The target is a DRTGG domain-containing protein from Eubacteriales, possibly a single domain of the full protein. The site is a largely helical surface, where methionine, leucine and alanine side chains lie among charged and polar ones.

Target sequence: MLVSEIMKTVNATLLTKDLPGQRDISHAFSADMMSDVLAYADSHMLLITGLSNPQTIRTAEMLDISCVLYVRGKKPDELSLAMAKRNGITVLCSNLSMFDACGLLYQAGIRGGIINNGE

The starting design is a 76-residue minibinder: GIQVDVDEVVSLSKGGRKLFMKELARAVFKDARQRYLDAGFSYSEADAKASDDAETYMVRVLELVYERLDEIAAAQ

A model of the two together, with the target as the first chain:
Amino acid sequence: MLVSEIMKTVNATLLTKDLPGQRDISHAFSADMMSDVLAYADSHMLLITGLSNPQTIRTAEMLDISCVLYVRGKKPDELSLAMAKRNGITVLCSNLSMFDACGLLYQAGIRGGIINNGE
Amino acid sequence: GIQVDVDEVVSLSKGGRKLFMKELARAVFKDARQRYLDAGFSYSEADAKASDDAETYMVRVLELVYERLDEIAAAQ
Repeated sequence: MLVSEIMKTVNATLLTKDLPGQRDISHAFSADMMSDVLAYADSHMLLITGLSNPQTIRTAEMLDISCVLYVRGKKPDELSLAMAKRNGITVLCSNLSMFDACGLLYQAGIRGGIINNGE
Repeated sequence: GIQVDVDEVVSLSKGGRKLFMKELARAVFKDARQRYLDAGFSYSEADAKASDDAETYMVRVLELVYERLDEIAAAQ
């Protein structure tokens, strides 16, 4: 799915308007704990989160994630948004709950990754 | 516990840092869970406590790694 299609699907606002091109996204990971994101998300995934703390964009940067969707009307602070723009990270925000955003994106063809428990 | 040398981490390639942080997040959780199990907590209590410990730990490591990376970039 292109970023523009994701925005329509989950009623999202684009916060990084100056970034070039549209990303083509097929997979997503949703979590509200950064330790879970670090452990289980991967590059080229859409990160779906309600964590608006300053570390969210740093976590995406560490994993080479290029698109973040904030849910529940959460938004990054100005410093985090500037950091996202500088690093080429597309940032979207939606008022939907995490469950509804995930459900609508799944119906549109987005899939989760395989989770390796490492046990 | 698990110790991290931040200077070693920042010396890795971008891909190396990604893999290090992923493996660290998994290892920190597993180590904390086992310590709580050894202390006599139930599996559900140990899991919840280890999840909280891993979150606190990984937030701190991420902060330290990026503080060091930002210092290096500013010295350029």

All structures and binding outcomes here come from computational prediction, and none has been measured in an experiment.

The binder meets the site with its second and third helices. Helix 2 lies across the target's Leu38, Ala39, Met62 and Leu63, and forms salt bridges to its Asp42 and Asp64. Helix 3 runs from the target's Met33 and Ser35 to its Arg58, Glu61 and Met62. Each candidate makes one or more replacements in the incumbent, the best design so far, and is compared with it.

The first candidate carries K30R in helix 2, and predicted binding is essentially unchanged. The binder's Lys30 only grazes the target's Gly118 and Glu119, and arginine keeps the positive charge without finding a lasting partner. Lysine stays.

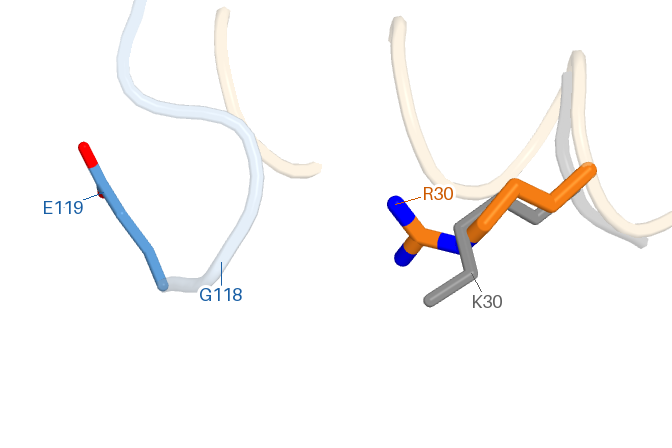
K30R near the target's Gly118 and Glu119, with the old side chain in gray, the new one in orange and target residues in blue. Dashes in these pictures mark polar contacts in a single prediction; the text goes by what most predictions agree on, which may be fewer bonds.

E23R reverses a charge on helix 2 and comes out about level in the prediction. Neither glutamate nor arginine holds a contact with the target from here. The binder's Arg26 picks up the target's Tyr40, but with no clear benefit, and the incumbent stands.

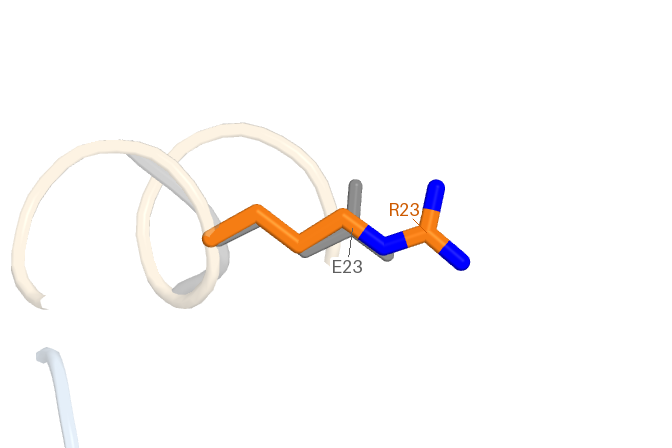
E23R, with no target residue close enough to be drawn.

With R33S, also in helix 2, computed binding hardly moves. The binder's Arg33 has no stable partner on the target in this model, so shortening it to serine gives up little. A new contact between the binder's Val59 and the target's Gln55 makes no evident difference, and the replacement is not kept.

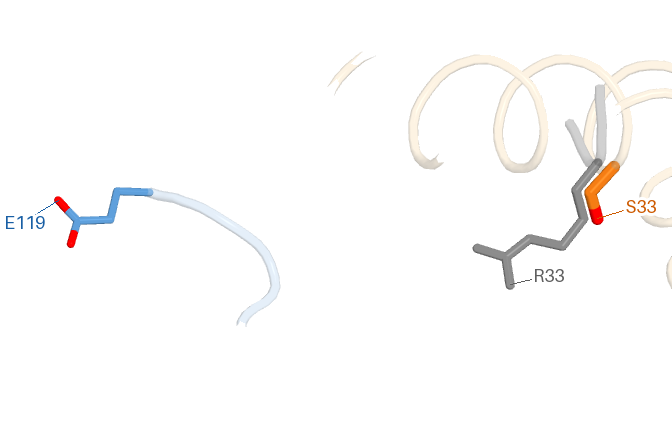
R33S beside the target's Glu119.

Next comes D52P in helix 3, and predicted binding is improved. Aspartate makes no lasting contact, while proline just brushes the target's Met33. Further along, the target's Gln55 trades the binder's Leu62 for its Val59. Proline restricts the backbone and can bend a helix, so it may alter how helix 3 sits, though these small contact changes do not establish a cause. This candidate becomes the incumbent.

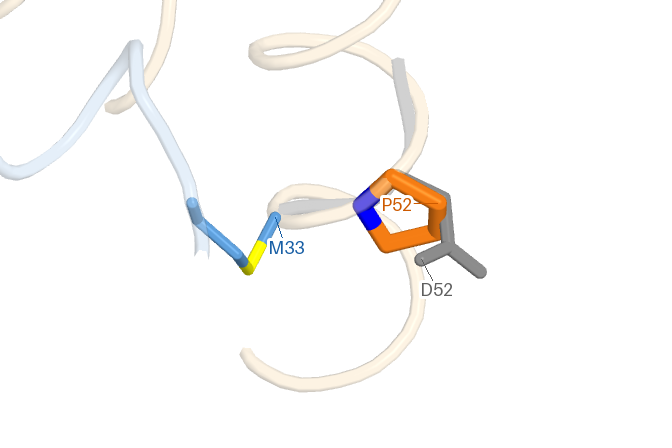
D52P next to the target's Met33.

R26Y in helix 2 and M58Q in helix 3 together make a much poorer predicted binder. Like the arginine before it, Tyr26 touches the target's Ala39 and hydrogen-bonds to its backbone, and it also reaches the target's Asn116. The binder's Gln58 lies against the target's Ser35 and Leu38, just as methionine does. With the contacts preserved, the cost may lie in their chemistry, since a polar amide is a poor match for leucine. Either replacement could be responsible, and both are dropped.

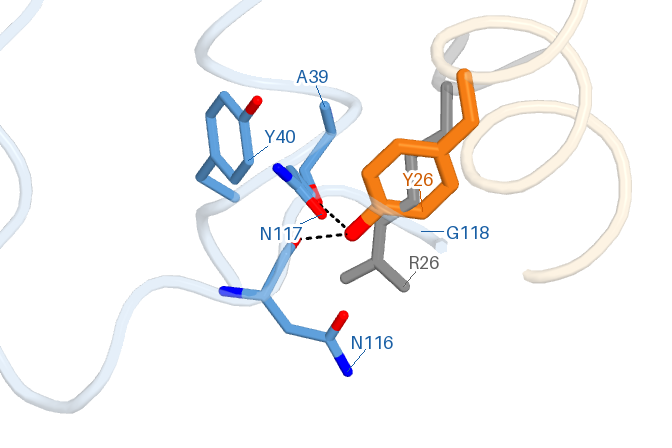
R26Y with the target's Ala39, Tyr40, Asn116, Asn117 and Gly118.

When K14G, K18I and R33N are made together in helix 2, computed binding goes down sharply. In the incumbent, the binder's Lys14 pairs with the target's Asp64 and Lys18 with its Asp42, while Arg33 now reaches its Glu119. All these salt bridges disappear. Isoleucine preserves the nonpolar contact with the target's Leu63, and the binder's Arg17 gains one with the target's Met62, but neither makes up the loss. Positive charge seems to suit this acidic rim, although the replacements cannot be weighed separately. The incumbent remains.

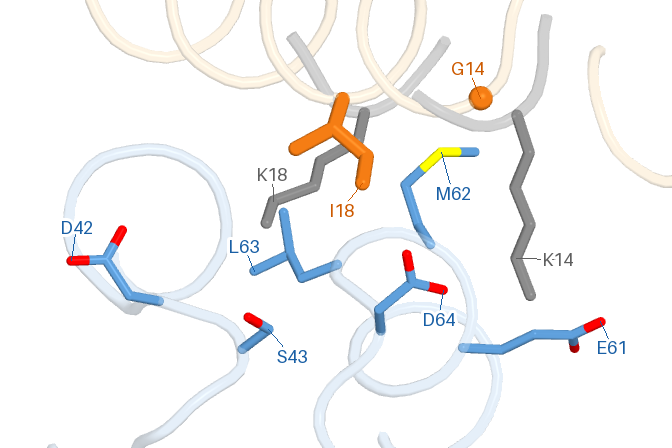
K18I and K14G among the target's Asp42, Ser43, Glu61, Met62, Leu63 and Asp64.

The helix 3 pair Y43M and Y66E comes out far behind in the prediction. Binder position 43 stays clear of the target with either side chain. The binder's Tyr66, however, covers the target's Arg58, Glu61 and Met62 and hydrogen-bonds to the Met62 backbone. Glutamate keeps only Arg58 and brings a negative charge close to Glu61, making it the likelier culprit. New polar links, from the binder's Lys14 to the target's Glu61 and from the binder's Glu63 to the target's Gln55, do not rescue the candidate.

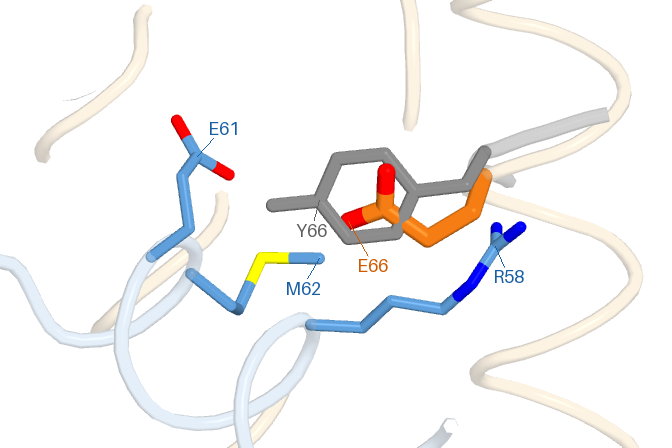
Y66E facing the target's Arg58, Glu61 and Met62.

Another helix 3 pair, E63M and Y66F, outperforms the incumbent in silico. The binder's Glu63 has no steady partner, whereas methionine settles against the target's Gln55 and Arg58, whose side chains have carbon stretches that a nonpolar group can cover. Phe66 loses tyrosine's hydrogen bond but still spans the target's Arg58, Glu61 and Met62. The added packing is a plausible source of the gain, though neither replacement is tested alone. Both are carried forward.

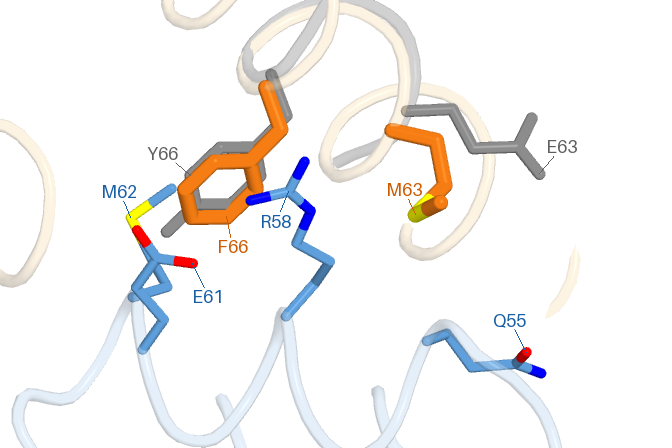
Y66F and E63M with the target's Gln55, Arg58, Glu61 and Met62.

Combining E23R in helix 2 with T56I in helix 3 leaves predicted binding about where it is. Neither position engages the target before or after, and the only addition is some packing between the binder's Lys14 and its existing partner, the target's Asp64. The incumbent is retained.

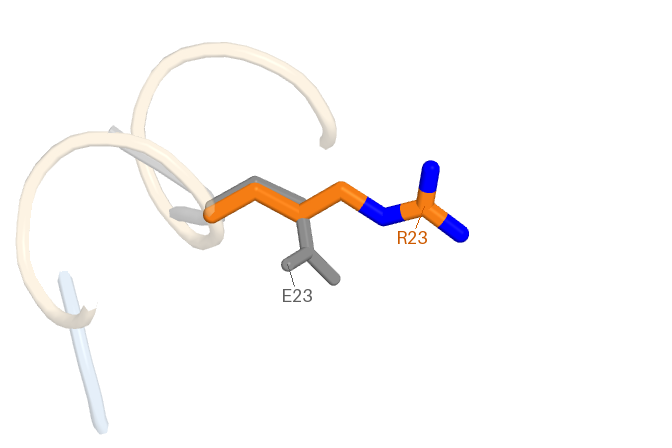
E23R, shown without target residues because none lies near enough.

V59T and F66Q, both in helix 3, underperform by a wide margin in silico. The binder's Val59 rests against the target's Gln55, which the more polar threonine only skims. Gln66 holds on to the target's Arg58 but lets go of Glu61 and Met62. Elsewhere, the binder's Met21, Arg26 and Met63 lose the target's Leu38, Tyr40 and Gln55 respectively, although its Lys14 gains a salt bridge to the target's Glu61. Glutamine is neutral, so this result suggests that losing the ring is costly even without charge repulsion, with the caveat that threonine may share the blame. Neither is adopted.

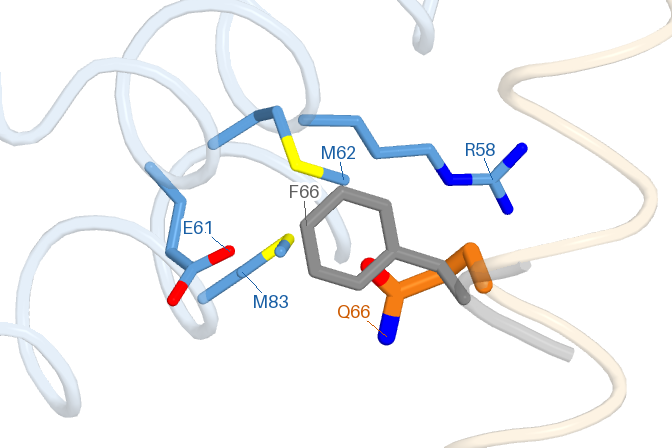
F66Q with the target's Arg58, Glu61, Met62 and Met83.

With K14S and R17G in helix 2, predicted binding is greatly reduced. Serine cannot make the salt bridge from the binder's Lys14 to the target's Asp64. Arg17 only glances off the target's Met62, but glycine in its place may destabilize the helix. Other contacts shift too: the binder's Leu62 gains the target's Met34 and Leu38, while the binder's Lys22 loses its hydrogen bond to the target's Ala39 backbone. This again points to Lys14 without isolating it, and the incumbent holds.

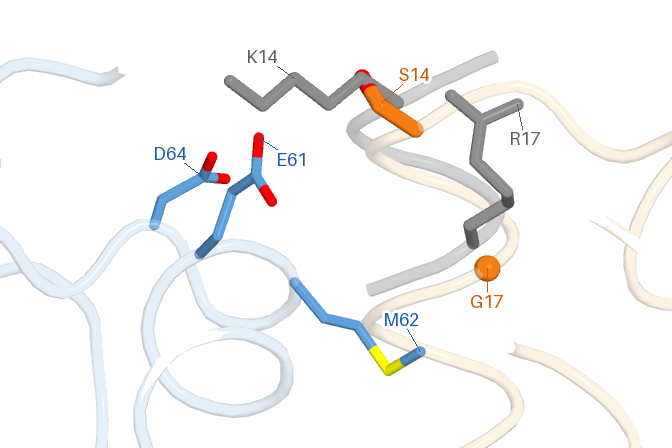
K14S and R17G near the target's Glu61, Met62 and Asp64.

A candidate with E23R in helix 2 and D47S and V61L in helix 3 is a better predicted binder. None of these positions makes a lasting contact with the target, before or after, so the contacts do not explain the gain. Leucine favors helices more than valine does, and the other replacements make the binder less negative, which might suit the site's acidic rim. E23R made no clear difference in earlier candidates, so the benefit may come from its companions or from the combination. All three enter the incumbent.

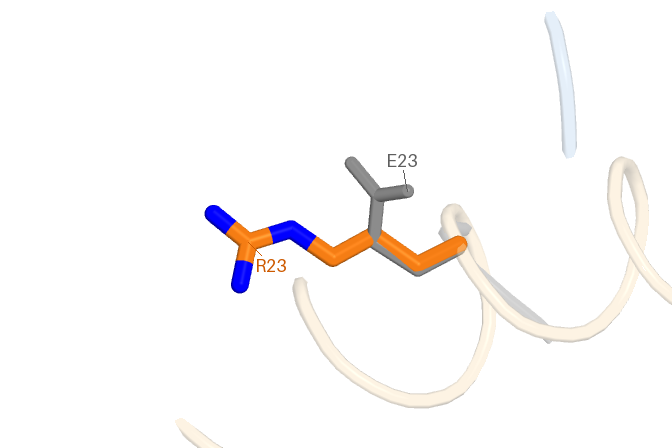
E23R, which has no target residue within drawing range.

Computed binding goes down with L62I and F66Y in helix 3. The binder's Leu62 fits against the target's Arg58, Thr59 and Met62. Isoleucine, which branches closer to the backbone, keeps Met62 but swaps the others for the target's Leu38. The binder's Met63 also loses its hold on the target's Gln55 and Arg58. Tyr66 retains the ring's contacts and restores the hydrogen bond to the target's Met62 backbone, so the altered shape at binder position 62 is the more visible problem, though not a proven one. The candidate is set aside.

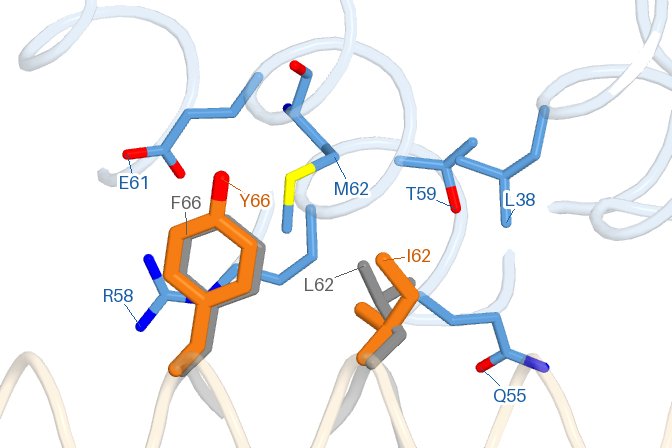
F66Y and L62I with the target's Leu38, Gln55, Arg58, Thr59, Glu61 and Met62.

A54S and D70Q, again in helix 3, come out behind in the prediction. At binder position 54, alanine and serine alike make only faint contact with the target's Ser35. The clearer change is that neutral glutamine gives up the salt bridge from the binder's Asp70 to the target's Arg58. Packing against the target's Met34, Leu38 and Gln55 also thins. The lost charge pair is a reasonable suspect, and both original residues stay.

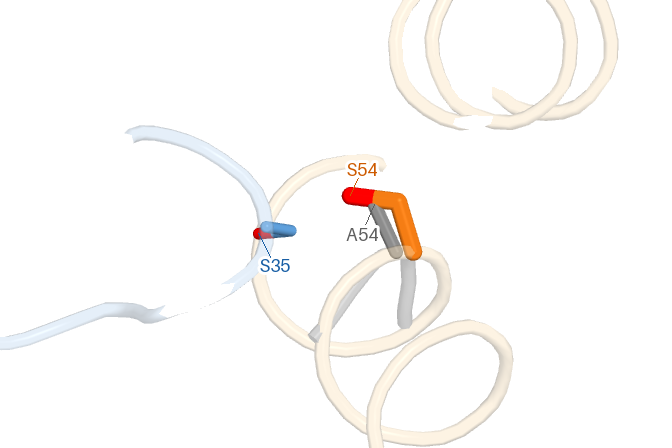
A54S beside the target's Ser35.

F66K, made alone in helix 3, gives a far poorer predicted binder. Lysine might seem a natural partner for the target's Glu61, but it makes no stable contact at all, abandoning the patch of Arg58, Glu61 and Met62 that phenylalanine covers. Binder contacts with the target's Leu38, Tyr40 and Gln55 are lost as well, despite a new hydrogen bond from the binder's Lys18 to the target's Ser43. This isolates binder position 66 and supports the inference that it needs a broad ring. Phenylalanine remains.

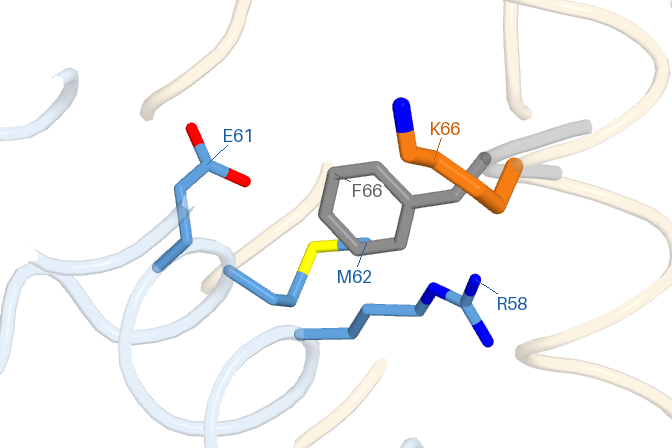
F66K opposite the target's Arg58, Glu61 and Met62.

With M58K alone in helix 3, predicted binding is steeply reduced. The binder's Met58 nestles against the target's Ser35 and Leu38. Lysine is similarly long and flexible but keeps only Ser35, and the binder's Arg26 loses the target's Tyr40. Together with the earlier glutamine candidate, this suggests that a polar or charged tip is unwelcome beside the target's Leu38. Methionine stays.

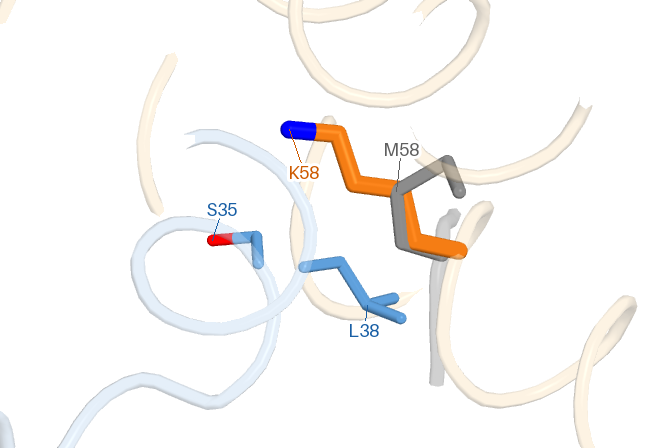
M58K with the target's Ser35 and Leu38.

The best design overall carries E23R, D47S, D52P, V61L, E63M and Y66F. It comes out far ahead of the starting design in the prediction, and its interface is modelled with confidence.

Final sequence: GIQVDVDEVVSLSKGGRKLFMKRLARAVFKDARQRYLDAGFSYSEASAKASPDAETYMVRLLMLVFERLDEIAAAQ

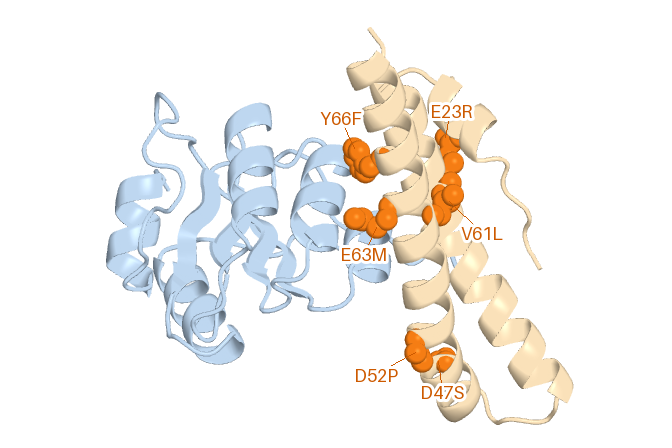
The whole final complex, with the target in pale blue, the binder in pale orange and side chains that differ from the start as orange spheres.

Against this target, the predictions favor a nonpolar center with matched charges around it. The firmest evidence is for an aromatic ring at binder position 66, covering the target's Arg58, Glu61 and Met62, and for methionine at binder position 58, against the target's Leu38. The binder's Val59, Leu62 and Met63 extend that packing along the target's helix from Gln55 to Met62, while the binder's Met21 and Ala25 cover the target's Leu38 from helix 2.

At the rim, the favored designs keep the binder's Lys14 and Lys18 opposite the target's Asp64 and Asp42, and its Asp70 opposite the target's Arg58, though these were changed only alongside other replacements. The binder's Lys22, Arg26 and Glu55 supply hydrogen bonds to the target's backbone, but their individual worth is untested. Pro52 is also favored in the binder, despite its slight contact. The predictions argue against putting charged or amide side chains at binder positions 58 and 66, swapping the binder's Leu62 for isoleucine together with F66Y, or stripping away the rim's salt bridges.